Researcher: An aspartate sits on a helix beside a patch of leucines and isoleucines in our target, a YdhG-like domain-containing protein from Vibrio.

The target sequence is: MQYDLDVRSDHKTLFLLIRRILIEDFKLLETRKQRITSYSTPNGGVCHMRTTKSGVDIGFLKGIHMIDTYNKLTGTGKVMRVLSIKDAELKIIIHYLSQAIKISTTTR

The starting binder, a nanobody, is: QVQLQESGGGLVQPGGSLRLSCAASGFTSDNYYEYWVRQAPEKGLEWVSTIRYDGRTTYYKDSVKGRFTVSRDNAKNTLYLQMNSLKPEDAAQYYCAKLNLYLDSSGYITSFKDYRGQGTQVTVSS

The two are predicted to dock like this:
Amino acid sequence: MQYDLDVRSDHKTLFLLIRRILIEDFKLLETRKQRITSYSTPNGGVCHMRTTKSGVDIGFLKGIHMIDTYNKLTGTGKVMRVLSIKDAELKIIIHYLSQAIKISTTTR
Amino acid sequence: QVQLQESGGGLVQPGGSLRLSCAASGFTSDNYYEYWVRQAPEKGLEWVSTIRYDGRTTYYKDSVKGRFTVSRDNAKNTLYLQMNSLKPEDAAQYYCAKLNLYLDSSGYITSFKDYRGQGTQVTVSS
């Protein structure tokens, strides 16, 4: 499981902080898949998360609909966008997470 | 209206210590984070430390871990940053910040309000 790598990563502290925000503050359901950890509401998937060599990546499944205020979203895919996080910059992290959850919850 | 006022900055020699304070006033949320950011000349804002609203969970940037301690006094509604073993690279304008999280009608956090103080200067002279 990718989760087992993430909790042993040099970036495990940042991963576990963001994981706590996702589960305890945003109330997302965690599903640990072989290659990534997914976070969802009953309405569907919101984001994926994993560690990298330089930090933590959050992949937003509906990222094309998000406003990239801080110019920190990357990706060339049709709908998914990635936030690459090196520090626990909470304002930036919460800005993108709150949009992602709002997109997921207001489309029902 | 939430207001944040930092104090405790100053000039210190390398290896010295300072304690920053951040007095908060006004309305707040039940769900919030408090944190310290800093800005050195010609650099963007850099996150330093976070304390979660449970009062027990703290996080630190790697370069300050073991030297800095974030804490709060609930009775005074005041956030602290104890800075020990200060280095020239720690010199910056330090801002305290508060991030209030808000639930929508379905019980999800879908909005937030951030607050930042005016900052206090930390100077580390060689």
């Amino acid at each position: 499981m990718q989760y087992d790598l993430d909790v042993r990563s040099d970036h495990k502290t940042l991963f576990l902080l963001i994981r706590r925000i996702l589960i305890e503050d945003f109330k997302l359901l965690e599903t640990r898949k072989q290659r990534i950890t997914s976070y969802s509401t009953p309405n569907g998937g919101v984001c994926h998360m994993r560690t990298t060599k330089s930090g933590v990546d959050i992949g937003f499944l509906k990222g094309i609909h998000m406003i990239d205020t801080y110019n920190k979203l990357t990706g060339t895919g049709k709908v998914m966008r990635v936030l690459s996080i090196k520090d626990a910059e909470l304002k930036i992290i919460i800005h993108y997470l709150s949009q992602a959850i709002k997109i997921s919850t207001t489309t029902r | 209206q939430v207001q944040l006022q930092e104090s405790g900055g100053g000039l210190v020699q390398p290896g010295g210590s300072l304690r920053l304070s951040c007095a908060a006033s006004g309305f707040t949320s039940d769900n919030y984070y408090e944190y310290w950011v800093r800005q050195a000349p010609e650099k963007g804002l850099e996150w330093v430390s976070t304390i979660r609203y449970d009062g027990r969970t703290t996080y630190y940037k790697d370069s300050v871990k073991g030297r800095f301690t974030v804490s709060r006094d609930n009775a005074k509604n005041t956030l602290y940053l104890q800075m020990n073993s200060l280095k020239p690279e720690d010199a910056a304008q330090y801002y305290c910040a508060k991030l209030n999280l808000y639930l929508d009608s379905s019980g999800y956090i879908t909005s937030f309000k951030d607050y930042r103080g005016q900052g206090t200067q930390v100077t580390v002279s060689s």

How do they meet?

Modeller: All structures and outcomes here are computed, with no measurement behind them. Numbering runs sequentially along each chain, without an antibody scheme. That aspartate, target D25, hydrogen-bonds to binder Y33 and Y53 and forms a salt bridge with binder R52. Of the binding loops, CDR1 covers target L90, CDR2 meets L17 and R20, and CDR3 lies along the helix bearing K91 and I94.

Researcher: What does T57E/S106D/F112N do to the binder?

Modeller: It is predicted to bind worse. In CDR2, E57 trades a hydrogen bond for a salt bridge with target R20, while D106 in CDR3 only grazes target K102. The small, polar N112 gives up the phenylalanine's packing against target I94 and H95, which may outweigh the new charge pair.

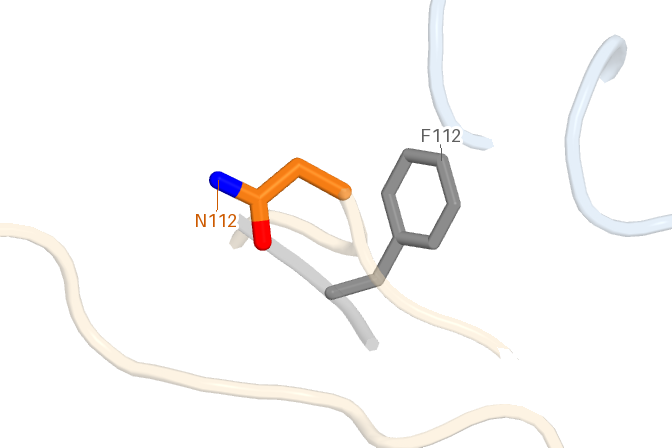
F112N, with the old binder laid onto the new pose, the old side chain gray and the new orange; target residues, blue in close-ups, are too distant to be drawn here. Here and below, any dashes link polar atoms that lie close in one sampled model; some don't hold up in repeat predictions, and the text doesn't count them.

Researcher: And S29F/R52Y/Y53R?

Modeller: That is predicted to be neutral, so the start remains the running best. In CDR2, Y52 loses the salt bridges to target E24 and D25, but rests against L17 and R20 and hydrogen-bonds to D25. Binder R53 now pairs with that aspartate, perhaps compensating. F29 in CDR1 makes no lasting contact.

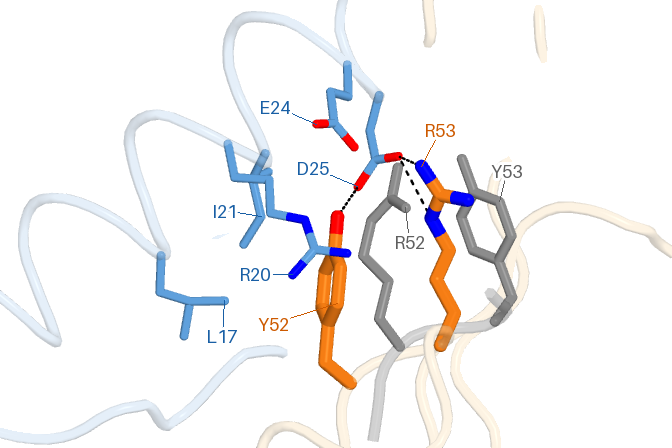
R52Y/Y53R beside target L17, R20, I21, E24 and D25.

Researcher: What about R52Y/Y53W?

Modeller: Computed binding goes down. Binder Y52 again hydrogen-bonds to target D25, but W53 merely brushes it. Neither position now offers a positive charge, which suggests that this acidic spot favors an arginine nearby.

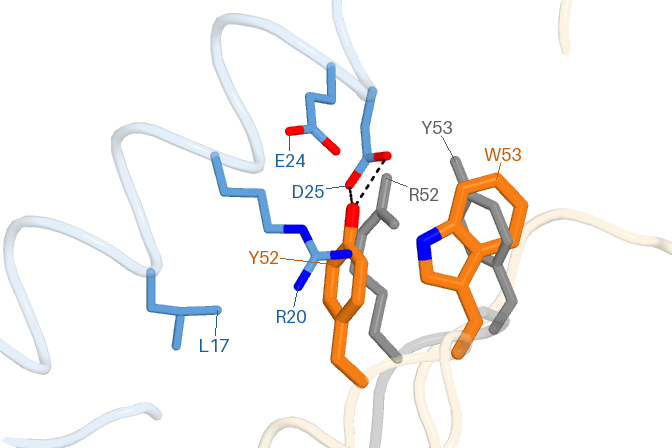
R52Y/Y53W beside target L17, R20, E24 and D25.

Researcher: How does Y33W/Y108Q/F112L fare?

Modeller: It gives a predicted loss. W33 keeps the hydrogen bond to target D25 and touches L17, I21 and L90. In CDR3, Q108 loses the tyrosine's packing on target T41, I101 and T105, and L112 holds target I94 but not H95. Losing those rings may matter, though no replacement is isolated.

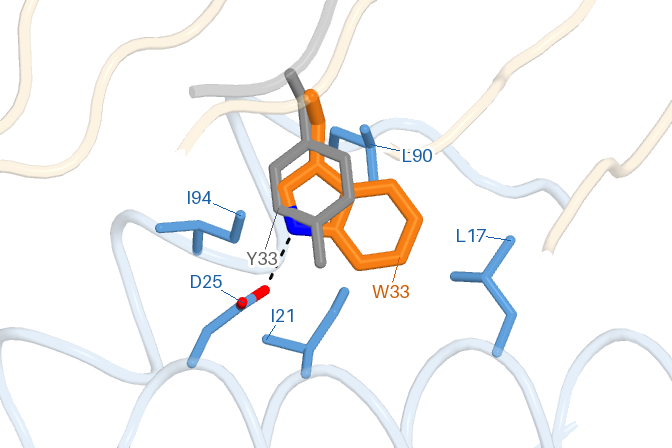
Y33W among target L17, I21, D25, L90 and I94.

Researcher: And Y33F/Y59R/Y108Q?

Modeller: This variant is predicted to bind far worse. It has no reliable placement, so I can only reason from the old contacts. F33 lacks the hydroxyl that bonded to target D25, R59 puts a charge where a CDR2 ring met target L17, and Q108 again removes a ring.

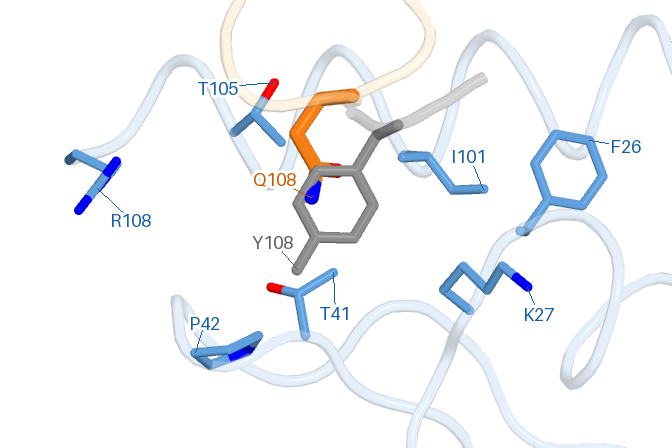
Y108Q with target residues including F26, K27, T41, I101 and T105.

Researcher: What happens with Y59F/T110K?

Modeller: Computed binding is about unchanged, and neither replacement is kept. Binder F59 lies against target T13, L16 and L17, so the hydroxyl seems dispensable here. K110 in CDR3 loses the threonine's contacts with target I101 and K102, with no evident net cost.

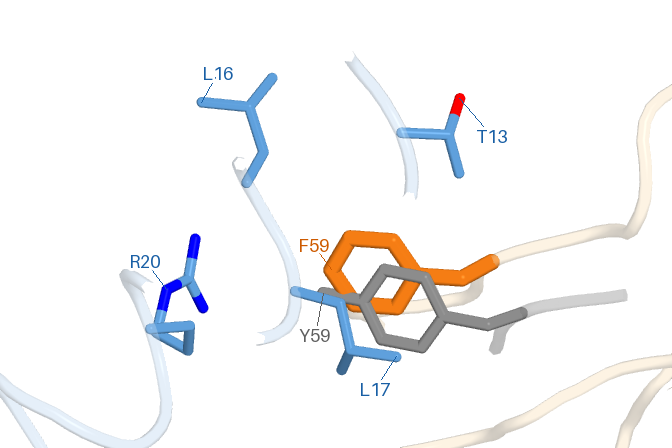
Y59F near target T13, L16, L17 and R20.

Researcher: What of S111G/D114E?

Modeller: It is predicted to bind better and becomes the running best. In CDR3, G111 gives up a glancing contact with target S98, while E114 retains the packing and salt bridge with target K91. Binder L99 now reaches that lysine too, although binder Y53 loses its bond to target D25. The longer acid or the flexible glycine may help the loop settle.

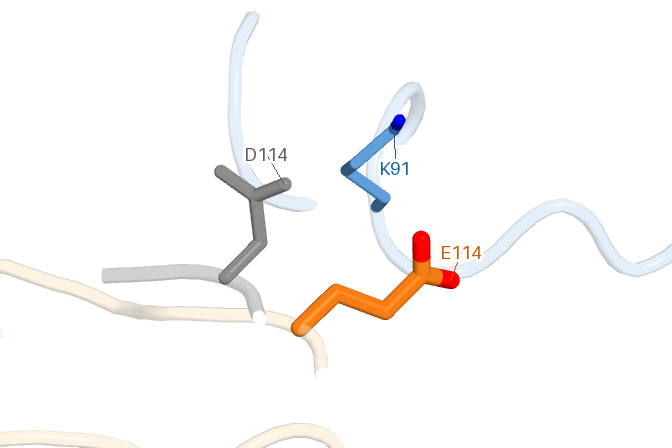
D114E beside target K91.

Researcher: From there, what does T57I/I109Y/F112Y do?

Modeller: It brings a large predicted loss. Binder I57 still touches target R20, but its side chain cannot hydrogen-bond. In CDR3, Y109 keeps target F26 and leaves D25, and both new tyrosines reach target S98. The missing bond or the added bulk could be responsible.

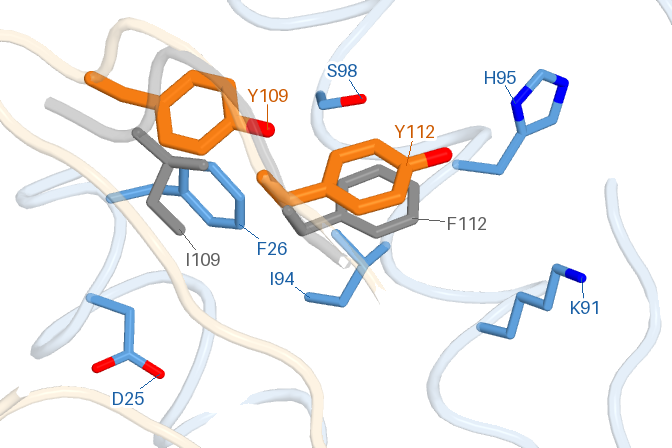
I109Y/F112Y with target D25, F26, K91, I94, H95 and S98.

Researcher: And Y33V/I109Q?

Modeller: Computed binding goes down sharply. V33 reaches only target L90, losing I21 and D25, while Q109 scarcely meets target D25 and F26. Binder Y32 picks up a hydrogen bond to the aspartate, apparently too little to offset the thinner packing around it.

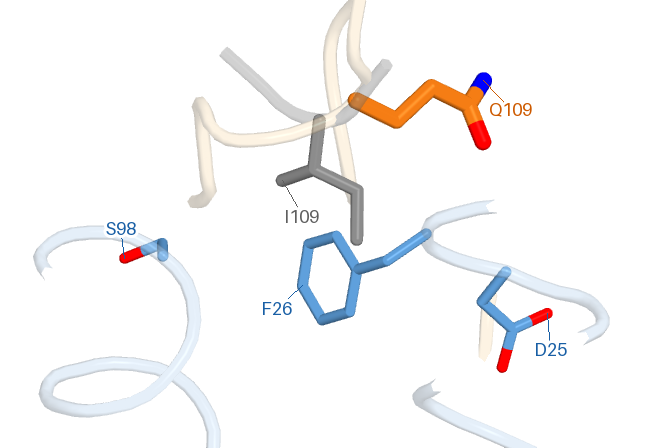
I109Q near target D25, F26 and S98.

Researcher: How about I109Y/E114W?

Modeller: That pair is predicted to be strongly deleterious, and its position on the target is uncertain. W114 cannot form a salt bridge with target K91, and Y109 may fit poorly where isoleucine lay against target D25 and F26.

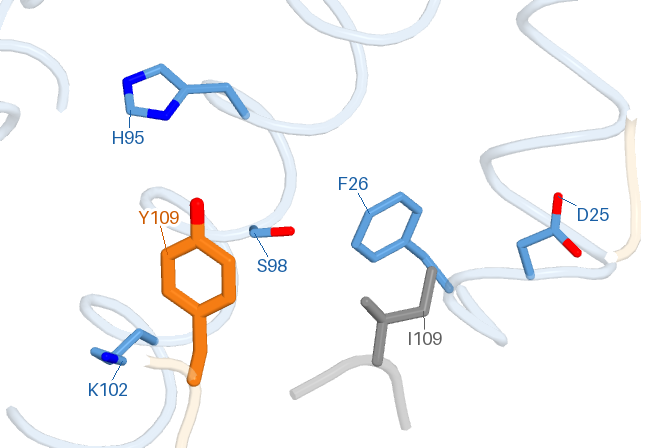
I109Y, with the variant laid onto the earlier design's pose, near target D25, F26, H95, S98 and K102.

Researcher: What comes of Y33H/R56S?

Modeller: It is predicted to bind much worse. H33 still hydrogen-bonds to target D25, and S56 in CDR2 gains a bond to target R20. But the smaller ring loses target I21 and L90, suggesting that position 33 needs hydrophobic reach as well as a polar group.

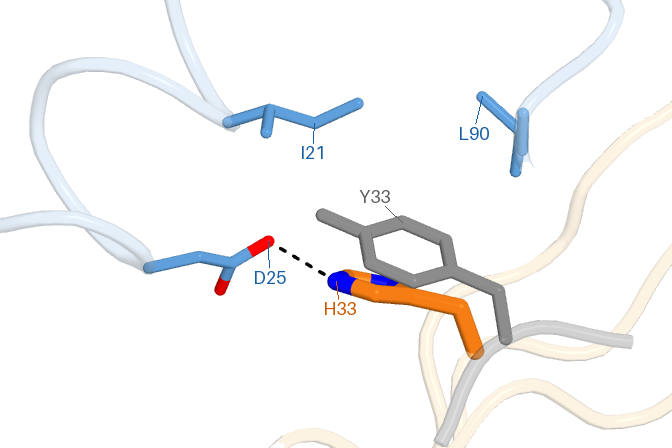
Y33H beside target I21, D25 and L90.

Researcher: And N100D/Y108N?

Modeller: Computed binding goes up, and both CDR3 replacements join the running best. Position 100 has no steady contact before or after, and N108 drops the tyrosine's contact, by now with target K27. Framework W47 gains packing on target E89 but loses a backbone hydrogen bond to D87. These contacts do not explain the gain.

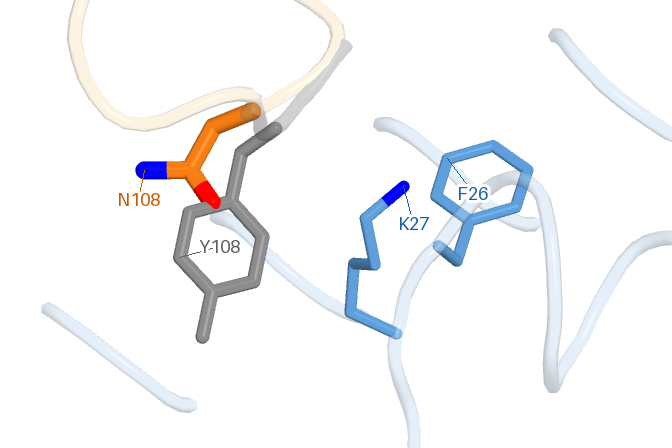
Y108N near target F26 and K27.

Researcher: What does Y35A/R52T/L101D do?

Modeller: The predicted loss is large, with no dependable arrangement of the complex. A35 removes a CDR1 ring from target L90, and T52 removes the charge paired with target D25. Binder D101 puts an acid where leucine touched target D25 and I94, plausibly adding repulsion as well as losing packing.

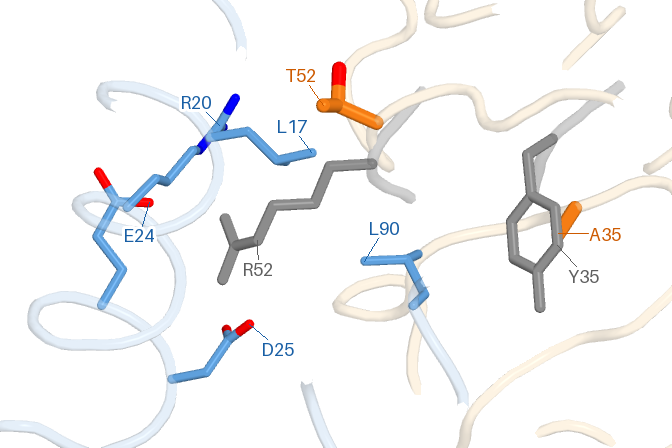
Y35A/R52T with target L17, R20, E24, D25 and L90.

Researcher: What about S29F/D100P?

Modeller: It is predicted to bind far worse. The nanobody docks differently, with P100 against target L17 and F29 still without steady contact. Neither original residue held the target, so I suspect proline's rigid backbone reshapes CDR3.

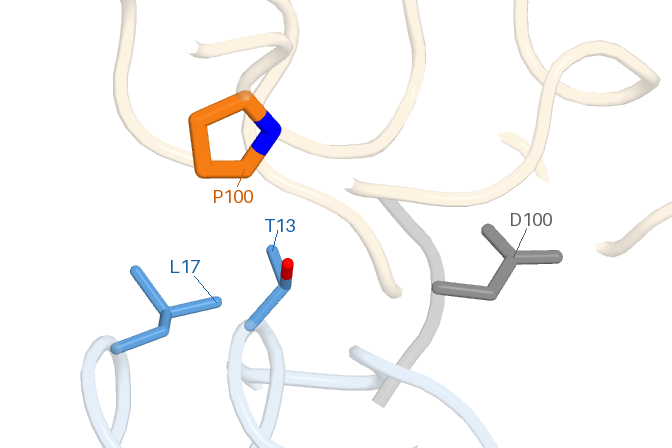
D100P, with the old binder laid onto the new pose, near target T13 and L17.

Researcher: And L99F/E114N?

Modeller: Computed binding goes down steeply, and no trustworthy pose emerges. Binder L99 lay against target L90 and K91, where phenylalanine may be too bulky. N114 also removes the charge that paired with that lysine.

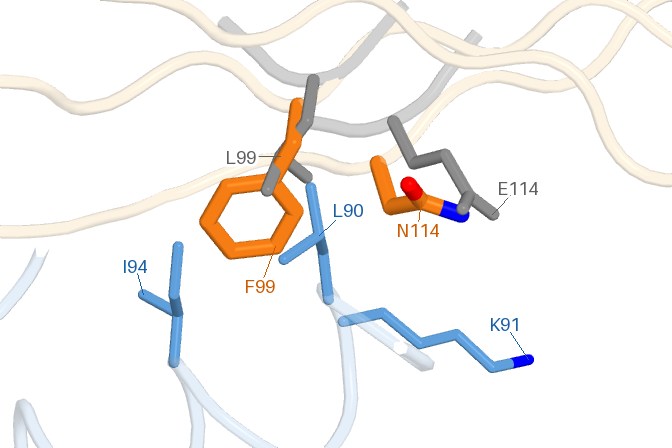
L99F/E114N with target L90, K91 and I94.

Researcher: How does Y59F/E114N compare with the running best?

Modeller: It is predicted to be strongly deleterious. F59 keeps target T13 and L17 but exchanges L14 and A88 for L16. N114 touches target K91 without a salt bridge. Since Y59F appeared in a neutral variant, the lost charge is the likelier cause, though the background differs.

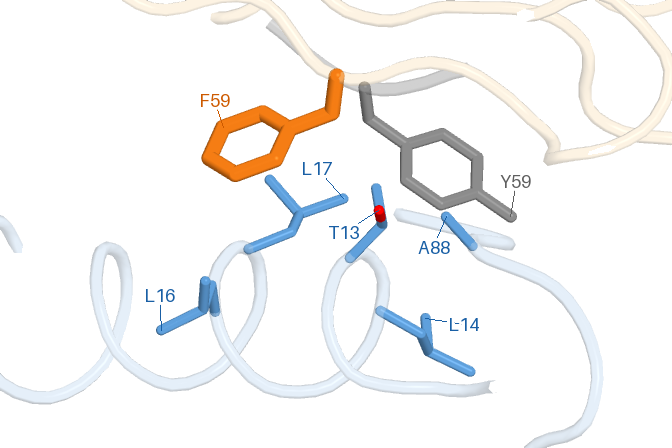
Y59F among target T13, L14, L16, L17 and A88.

Researcher: What happens with R52Y/S106G?

Modeller: There is a large predicted loss. Binder position 106 makes no steady contact either way. Y52 lies on target L17 and R20 but substitutes a hydrogen bond for the salt bridge to D25. With no arginine at binder position 53 to compensate, this again points to a need for positive charge.

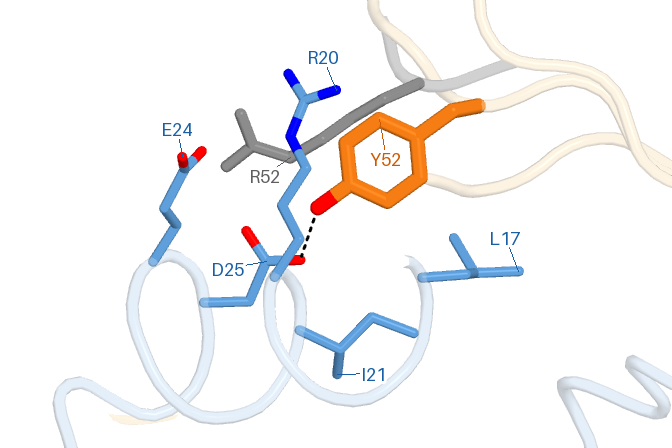
R52Y beside target L17, R20, I21, E24 and D25.

Researcher: And L99P/G107D?

Modeller: That variant is predicted to bind much worse. P99 loses the leucine's packing on target L90 and K91, and D107 loses a faint contact with target K27. Adding proline and removing glycine may also restrict the shapes CDR3 can take.

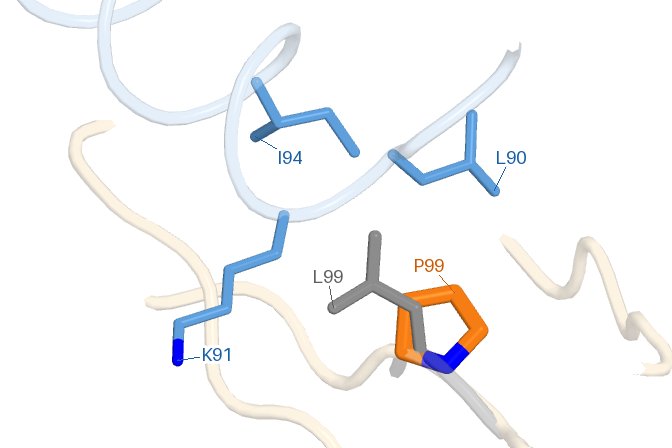
L99P near target L90, K91 and I94.

Researcher: What about T50L/Y53H/F112Q?

Modeller: It is predicted to be beneficial and becomes the running best. In CDR2, threonine only skimmed the target, whereas L50 spans target L17 and L90, a plausible hydrophobic fit. Q112 loses target H95 but keeps K91 and I94 and hydrogen-bonds to the K91 backbone, contacts the shorter asparagine did not make earlier. H53 has no steady contact. The credit cannot be assigned to one replacement.

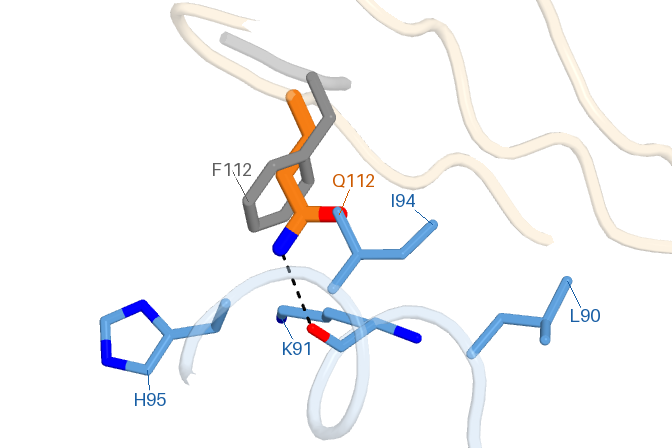
F112Q beside target L90, K91, I94 and H95.

Researcher: Which design is best overall?

Modeller: That one, which carries T50L/Y53H/N100D/Y108N/S111G/F112Q/D114E. It is predicted to bind far better than the start, with a confidently modelled interface.

Its sequence is: QVQLQESGGGLVQPGGSLRLSCAASGFTSDNYYEYWVRQAPEKGLEWVSLIRHDGRTTYYKDSVKGRFTVSRDNAKNTLYLQMNSLKPEDAAQYYCAKLDLYLDSSGNITGQKEYRGQGTQVTVSS

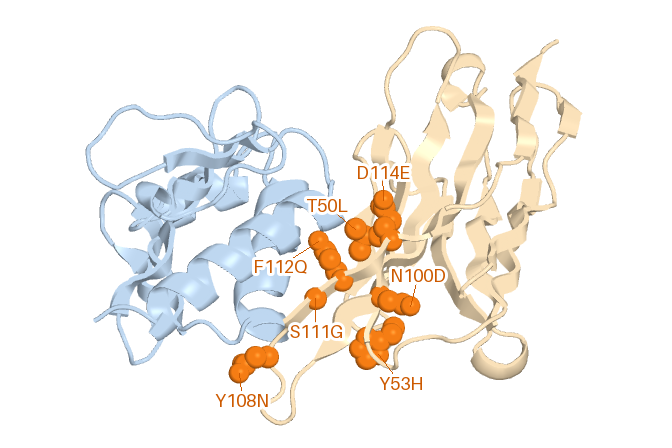
The whole final complex, with the target pale blue, the binder pale orange and side chains that differ from the start as orange spheres.

Researcher: So what does this target want from a binder?

Modeller: Replacements came in groups, so these preferences are inferences. Around target D25, the predictions favor a tyrosine at binder position 33, which both bonds and packs, an arginine at 52 or possibly 53, and isoleucine at 109, which also covers target F26.

For the hydrophobic surface of target L17, L90 and I94, they favor binder leucines at 50, 99 and 101 and aromatic rings at 35 and 59, with framework W47 against the target loop from D87 to E89. Near target K91, they favor a side chain at 112 long enough to pack, such as glutamine, and glutamate at 114, although the final model shows that glutamate packing without its earlier salt bridge.

The predictions disfavor variants that shrink binder position 33, replace I109 with tyrosine or glutamine, leave both 52 and 53 uncharged, remove the acid at 114, or put proline at 99 or 100.